Student: The target is PhnH, a subunit of alpha-D-ribose 1-methylphosphonate 5-triphosphate synthase from Maritalea: MAAPQRNHEEAFANAAFDAMLSATARPGQIETLPDSDFGPVVAALIDRECTFFASDEVLIQQLSETGARFTSIGEADFVFCRASELSALLPKVKIGSDLYPDDGATLIVSARLAKGDKLRLSGPGIKRHKDVAIAGIERAVWDHRARQIRYPTGFDMLIVDGAQLMALPRSTKVEVL

The starting binder is an antibody Fv: VH: EVQLVESGGGLVKPGGSLKLSCTASGFTFSKYLMSWVRQTPEKRLEWVAFINNNGNLKYYPDTVKGRFTISRDNAENTLYLQMSSLKSEDTAIYYCARDYEFSFDYWGLGTTLTVSS VL: DIQMTQSPSSLSASLGGRVTITCKASQDVGILVAWYQHKPGKGPRLLIHYAKRLQPGIPSRFSGSGSGRDYSFSISNLEPEDVATYYCLQSYSLDSFGAGTKLELK

This is the structural model for those sequences.
């Protein structure tokens, strides 16, 4: 009796996608990706129909090899960045409109999880509140995020630290402690 | 055709206040990020204020933070810079600039502020 | 704050010639560099954004290159209208300009 064989790349992308779904359903919970850094996220989310922005030329080339299209930041569905870039990027990402609130961007951010500034999360998928820690993101960024998001318009964040993943959807309230 | 027209410059004593205006035309003003940039007498360009499209996010460099306030009236297609506690080093030509694609793609001709005793 | 160190402060060159201006960033600013031309009595004019991309309507004799921390801007086939002061800008973290390069013709 033999089990069906799955393509290794397909299994990798499915594992990454499952982790992202779990993280989004339970904001603030740390999930495990099948490999480190942006690769699993790219495998799960990015294809030739996607648009993206990044400031790093090597990353732009790597993302373009998927067939995805580099665009202006205000038109990009996916924005890849380091935590240190968020102050410059947040004002410029698309947030959707009253007619098309789901047009907001998804930010894929490298930062450090379970260290640094203490944050209190609340909203859908969180029972009362959840306290987390994130290092590398300036405290002012959280205030700026709160001012920019007018639910259901806004943007979503996926934070990557090695093989660790945390989601902060636009519906999640973030309070700096 | 994109046009940005600054006004309100003049001569002010140290410690004084002045409000600059910029009228925009030729584009949908409310969809664009805007900045003020100044040119000093030494011919240096310095960014001094940023505002996002709906006005709820504003940035300033440390040199002017607390003294300058950027604002916008999207119904009147007008950008403002309220300046207070003015210093001699604030003497400059002030430009209204449209912020697009991590650059300032259109600028006005500028309005001159002189801060002098 | 990110410093943009622009060199040289001034240049003198012949018609039809080529000049190169450099900017060095105090840290990695990726592709988030722009180049401007400024003439007295006018507003600055955007020539290049994203380090290398020409604005619509800018002649191809203007070019930009670089990434990371080191950026170059060149004008080939110099024409009289190129007499101006040129500035680089980084927009990675708060905007900051280079000190400028004044270009004159011999």
């Amino acid at each position: 009796m033999a089990a069906p064989q799955r393509n290794h790349e397909e299994a990798f992308a499915n594992a990454a996608f499952d982790a992202m779904l779990s993280a989004t359903a339970r904001p603030g919970q740390i999930e495990t990706l099948p490999d480190s850094d942006f690769g699993p996220v790219v495998a799960a989310l990015i294809d030739r129909e996607c648009t993206f922005f990044a400031s790093d030329e090597v990353l732009i080339q790597q993302l373009s090899e998927t067939g995805a299209r580099f665009t202006s930041i205000g038109e990009a569905d996916f924005v890849f960045c380091r935590a240190s870039e968020l102050s410059a990027l947040l004002p410029k990402v698309k947030i959707g409109s009253d007619l098309y609130p789901d047009d907001g961007a998804t930010l894929i951010v490298s930062a450090r999880l379970a260290k640094g500034d203490k944050l209190r999360l609340s909203g859908p998928g969180i029972k009362r509140h959840k306290d987390v820690a994130i290092a590398g993101i300036e405290r002012a960024v959280w205030d700026h995020r709160a001012r920019q998001i007018r639910y259901p318009t806004g943007f979503d964040m996926l934070i990557v630290d090695g093989a660790q993943l945390m989601a902060l959807p636009r519906s999640t309230k973030v309070e700096v402690l | 055709e994109v046009q940005l027209v600054e006004s309100g410059g003049g001569l002010v004593k140290p410690g004084g206040s002045l409000k600059l205006s910029c009228t925009a035309s030729g584009f949908t003003f409310s969809k664009y990020l805007m900045s003020w940039v100044r040119q000093t007498p030494e011919k240096r360009l310095e960014w001094v204020a940023f505002i996002n499209n709906n006005g709820n996010l504003k940035y300033y460099p440390d040199t002017v933070k607390g003294r300058f306030t950027i604002s916008r009236d999207n119904a009147e297609n007008t950008l403002y810079l309220q300046m207070s506690s003015l210093k001699s080093e604030d003497t400059a030509i002030y430009y209204c600039a449209r912020d697009y694609e991590f650059s300032f793609d259109y600028w006005g001709l500028g309005t001159t502020l002189t801060v002098s005793s | 704050d990110i410093q943009m160190t622009q060199s040289p402060s001034s240049l003198s060159a012949s018609l039809g010639g080529r000049v190169t201006i450099t900017c060095k960033a105090s840290q990695d600013v990726g592709i988030l560099v722009a180049w401007y031309q400024h003439k007295p009595g006018k507003g600055p004019r955007l020539l290049i954004h994203y380090a290398k991309r020409l604005q619509p309507g800018i002649p191809s004799r203007f070019s930009g290159s670089g990434s990371g921390r080191d950026y170059s801007f060149s004008i080939s086939n110099l024409e009289p209208e190129d007499v101006a002061t040129y500035y680089c800008l980084q927009s990675y973290s708060l905007d900051s300009f280079g000190a400028g390069t004044k270009l004159e013709l011999k």

Where do they meet?

Tutor: Heavy chain (HC) residues cover the target's Ile73, Leu89, Pro91, Lys92 and His144. The light chain (LC) meets Ser55, Glu57, Phe70 and Arg82, and both chains touch Phe53. Numbering is sequential along each chain, and residues without HC or LC belong to the target. Every structure and binding effect here is a computed estimate, not a measurement.

Student: Take HC Phe102 to Met with LC Gly30 to Lys. Gain, loss or neutral?

Tutor: A large predicted loss. HC Phe102, in CDR-H3, lies against Phe53, Ile73, Leu89 and Lys92, while LC Gly30, in CDR-L1, grazes Ser55. The variant cannot be placed reliably, and this pair alone cannot show which substitution is responsible.

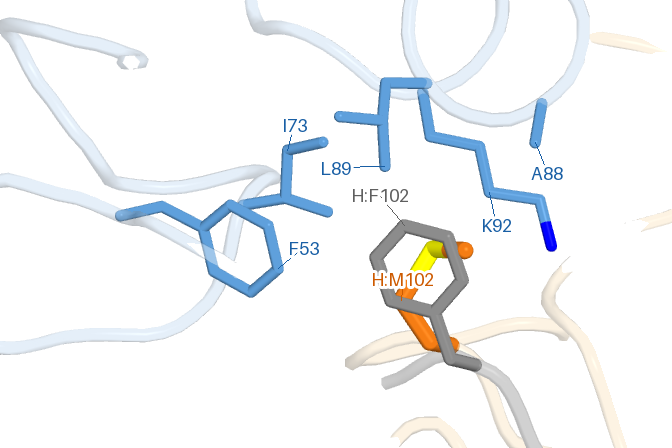
HC Phe102 to Met near Phe53, Ile73, Leu89 and Lys92, with the old side chain gray, the new one orange and target residues blue. Here and below, any dashes link polar atoms that lie close in one sampled model; the text goes by what most predictions agree on, which may be fewer bonds.

Student: True or false: HC Phe102 to Met alone would outperform the starting design.

Tutor: True, as predicted, and it becomes the incumbent. Methionine gives up Phe53 but keeps Ile73, Leu89 and Lys92. Its flexible chain may fit this largely hydrophobic patch better than a rigid ring. That implicates LC Lys30 in the previous loss.

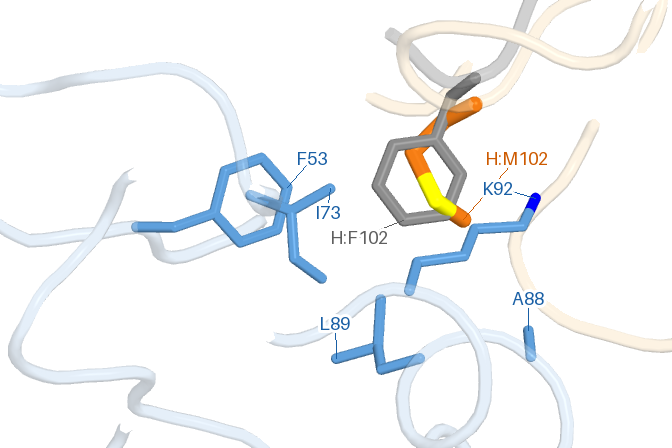
HC Phe102 to Met beside Phe53, Ile73, Leu89 and Lys92.

Student: Is the interaction likely to be reinforced by HC Leu33 to His?

Tutor: Yes, predicted binding improves, and histidine is carried forward. Both side chains at this CDR-H1 position rest against Lys92, which HC Phe50 now touches too. A flat, polar ring may be a better neighbor for the charged lysine.

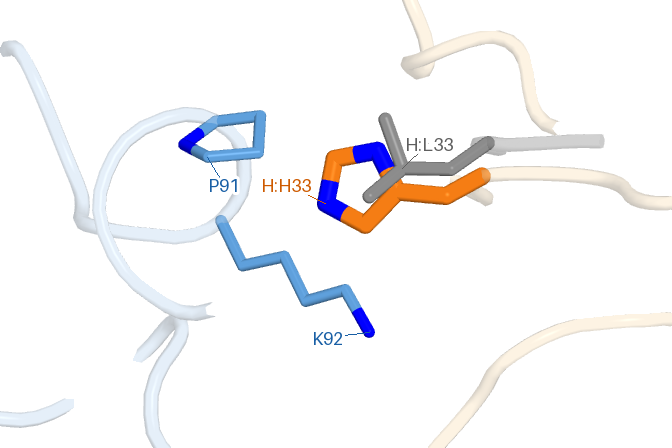
HC Leu33 to His beside Pro91 and Lys92.

Student: How would you label HC His33 to Phe with HC Asn52 to Asp?

Tutor: A heavy loss in the prediction. HC His33 sits against Lys92 and HC Asn52 only brushes Pro91, but the variant has no dependable placement. The larger nonpolar ring or the new charge could be responsible.

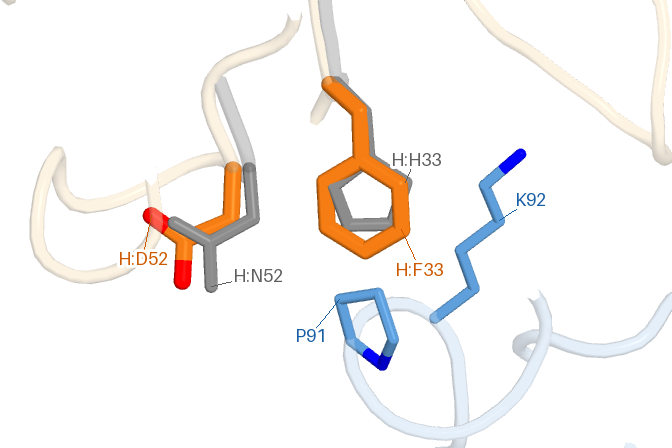
HC His33 to Phe and HC Asn52 to Asp, laid onto the earlier design's pose near Pro91 and Lys92.

Student: True or false: LC Gly30 to Ile with LC Tyr92 to Arg would beat the incumbent.

Tutor: False, it is expected to fall far short. LC Tyr92, in CDR-L3, hydrogen-bonds to Arg82 and Ser84 and touches Glu85. Arginine there might repel Arg82, or isoleucine might crowd Ser55. With no trustworthy pose, both remain conjecture.

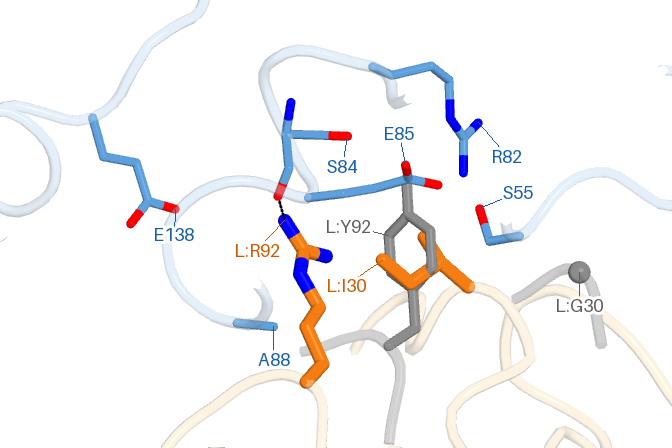
LC Tyr92 to Arg and LC Gly30 to Ile near Ser55, Arg82, Ser84 and Glu85.

Student: Would HC Glu101 to Asp reinforce the interaction?

Tutor: No, predicted binding stays about the same, so glutamate remains. Both acids lie against Ser72, suggesting that this CDR-H3 contact tolerates a shorter reach.

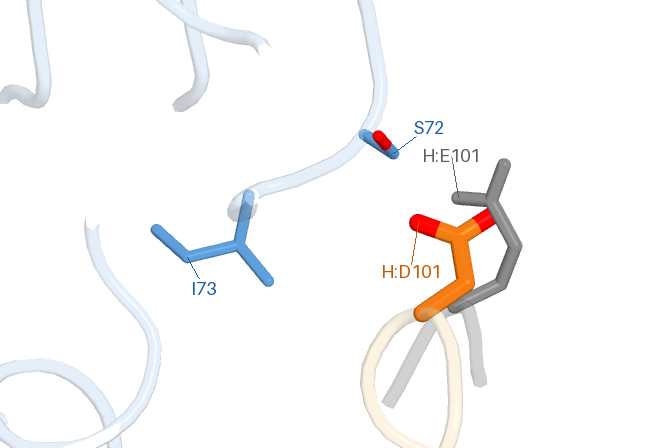
HC Glu101 to Asp beside Ser72 and Ile73.

Student: Gain, loss or neutral for LC Gly30 to Arg?

Tutor: A large computed loss. Where glycine merely skims Ser55, arginine presses against it and forms salt bridges with Asp56 and Glu85. However, it also approaches the positive Arg82, and LC Ile31 loses Ile60 and Phe70. The added bulk seems to dislodge the loop's packing, which could also explain the lysine and isoleucine results.

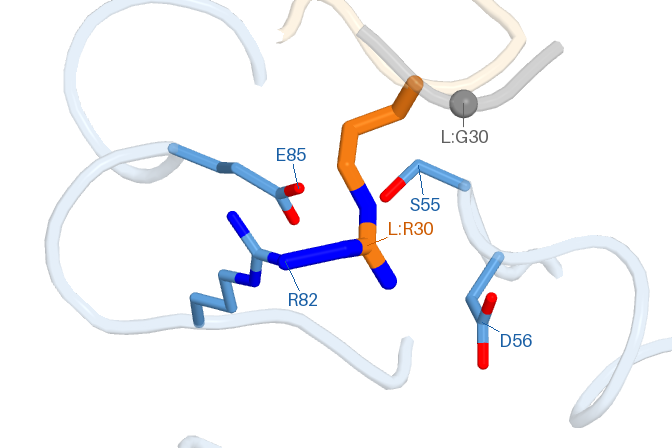
LC Gly30 to Arg among Ser55, Asp56, Arg82 and Glu85.

Student: True or false: HC Leu57 to Glu would outperform the incumbent.

Tutor: False, its predicted binding is much weaker. This CDR-H2 leucine lies across Pro91, His144, Arg147 and Gln148. Glutamate adds a hydrogen bond to His144 but loses Arg147. Partly burying a charge probably costs more than that bond repays.

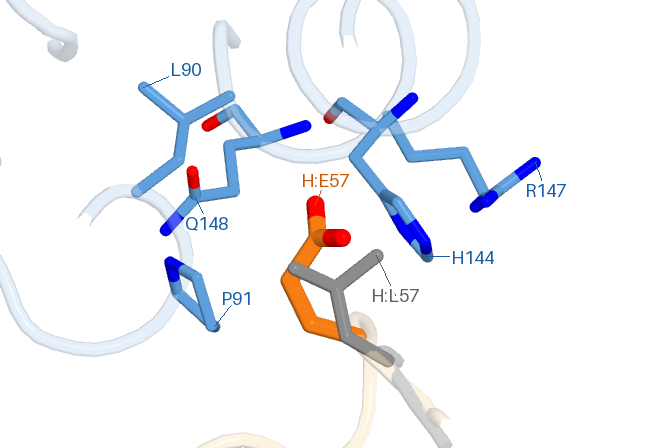
HC Leu57 to Glu near Pro91, His144, Arg147 and Gln148.

Student: Is HC Leu57 to Met likely to strengthen the interaction?

Tutor: No, the prediction is roughly unchanged, and leucine stays. Methionine keeps Pro91, His144 and Arg147 but drops Gln148, while HC Asn52 settles against Pro91. Staying nonpolar appears to preserve what matters here.

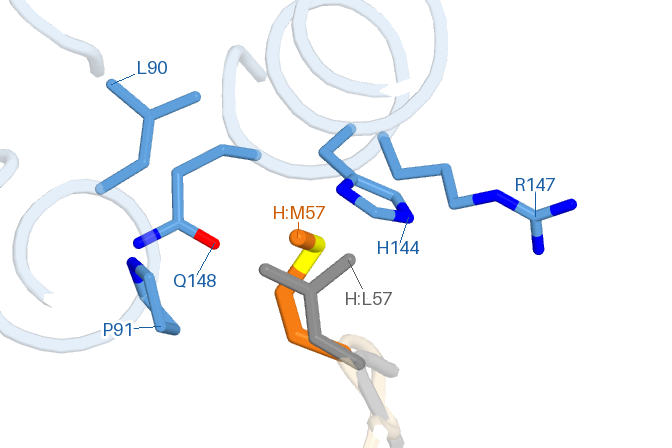
HC Leu57 to Met near Pro91, His144, Arg147 and Gln148.

Student: What label fits HC Leu57 to Ile with LC Leu94 to Gly?

Tutor: A predicted gain, making this the incumbent. Isoleucine touches the same target residues as leucine, and LC position 94, in CDR-L3, has no lasting target contact before or after. The contacts don't explain the improvement, and neither substitution can be credited alone.

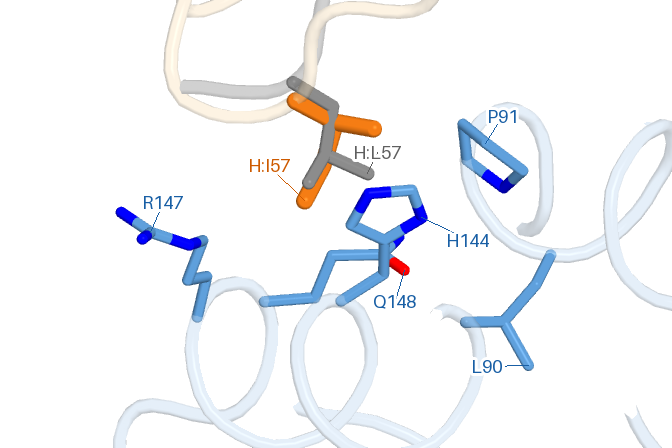
HC Leu57 to Ile near Pro91, His144, Arg147 and Gln148.

Student: True or false: LC Ile31 to Val would do better than the incumbent.

Tutor: False, it is predicted to underperform. Valine keeps the backbone hydrogen bond with Ser55 and the contact with Ile60, but trades Phe70 for Glu57. LC Tyr92 also loses its packing against Ser84. Isoleucine's extra carbon probably supplies the reach to Phe70.

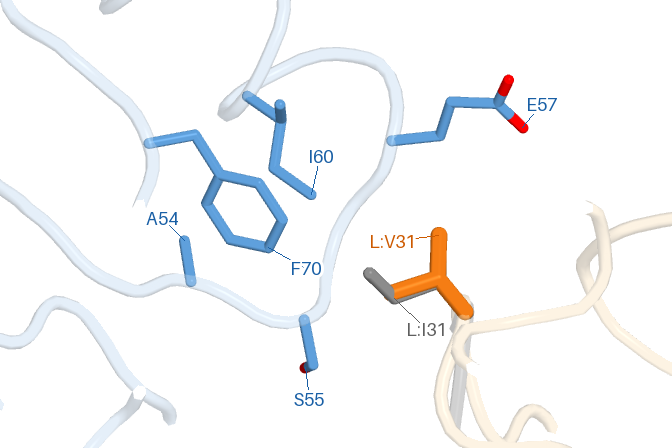
LC Ile31 to Val among Ser55, Glu57, Ile60 and Phe70.

Student: Is the interaction likely to be reinforced by HC Met102 to Tyr?

Tutor: No, it is likely badly undermined, according to the prediction. In the incumbent, methionine reaches Phe53 as well as Ile73, Leu89 and Lys92. Tyrosine loses Leu89, although HC Asn52 gains Pro91. As with phenylalanine, a rigid ring may fit less well, and the hydroxyl may add a burial cost.

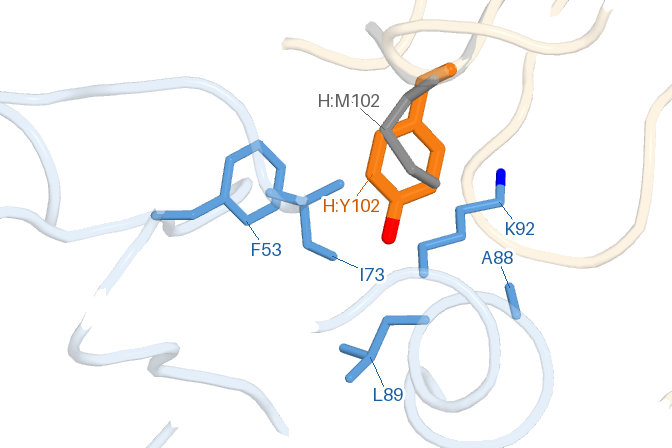
HC Met102 to Tyr beside Phe53, Ile73, Leu89 and Lys92.

Student: Gain, loss or neutral for LC Leu32 to Phe?

Tutor: A steep predicted loss. This CDR-L1 leucine rests on Ser55, whereas the phenylalanine variant finds no convincing pose. The ring may be too large for the space.

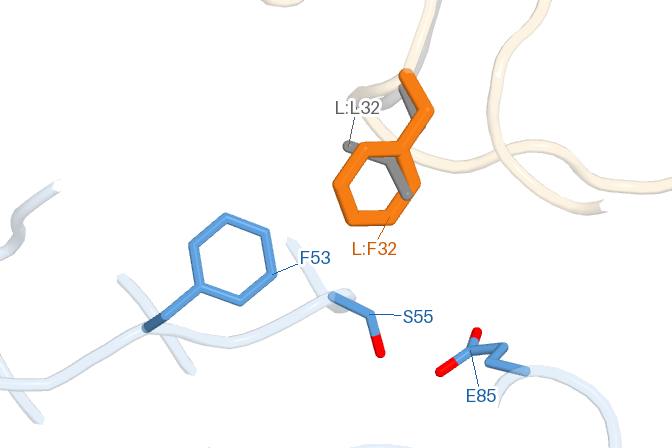
LC Leu32 to Phe near Phe53, Ser55 and Glu85.

Student: True or false: LC Gly30 to Ser with LC Tyr50 to Ser would outperform the incumbent.

Tutor: False, it is expected to do far worse. LC Tyr50, in CDR-L2, covers Phe53 and Phe70, which serine could hardly match. Yet LC Gly30 beside Ser55 also changes, and the variant's placement is uncertain, so the cause stays open.

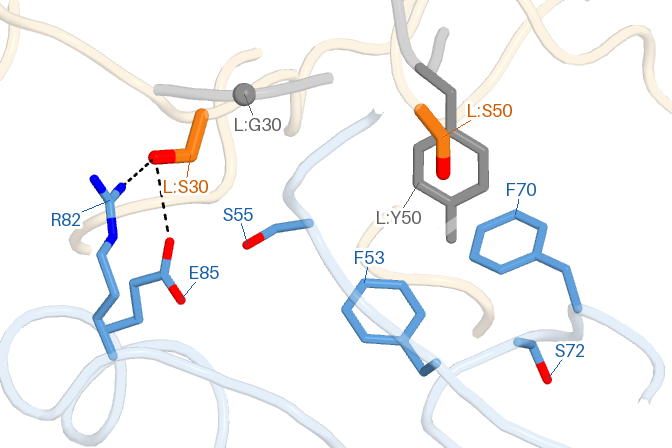
LC Tyr50 to Ser and LC Gly30 to Ser near Phe53, Ser55, Phe70 and Arg82.

Student: Which design is best overall?

Tutor: The one combining HC Leu33 to His, HC Leu57 to Ile, HC Phe102 to Met and LC Leu94 to Gly. It is predicted to bind far better than the start, with a confidently modelled interface: VH: EVQLVESGGGLVKPGGSLKLSCTASGFTFSKYHMSWVRQTPEKRLEWVAFINNNGNIKYYPDTVKGRFTISRDNAENTLYLQMSSLKSEDTAIYYCARDYEMSFDYWGLGTTLTVSS VL: DIQMTQSPSSLSASLGGRVTITCKASQDVGILVAWYQHKPGKGPRLLIHYAKRLQPGIPSRFSGSGSGRDYSFSISNLEPEDVATYYCLQSYSGDSFGAGTKLELK

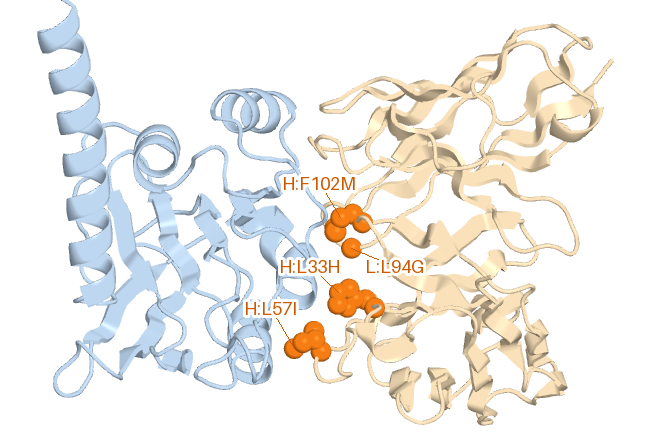
The whole final complex, with the target pale blue, the binder pale orange and side chains differing from the start as orange spheres.

Student: So what does this target want?

Tutor: The predictions favor close-fitting side chains: flexible HC Met102 against Ile73 and Leu89, HC His33 beside Lys92, a nonpolar HC residue 57 across Pro91 and His144, and LC Ile31 reaching Phe70. HC position 101 accepts either acid.

The best model also retains salt bridges from HC Asp99 to Lys92, LC Asp28 to Arg82 and LC Lys52 to Glu57. HC Tyr59 and LC Tyr92 supply hydrogen bonds, and LC Tyr50 supplies aromatic packing, though none of these is varied alone.

The predictions argue against rings at HC 102 or LC 32, an acid at HC 57, shortening LC Ile31, and replacing LC Gly30 with a bulky residue, even one that makes new salt bridges.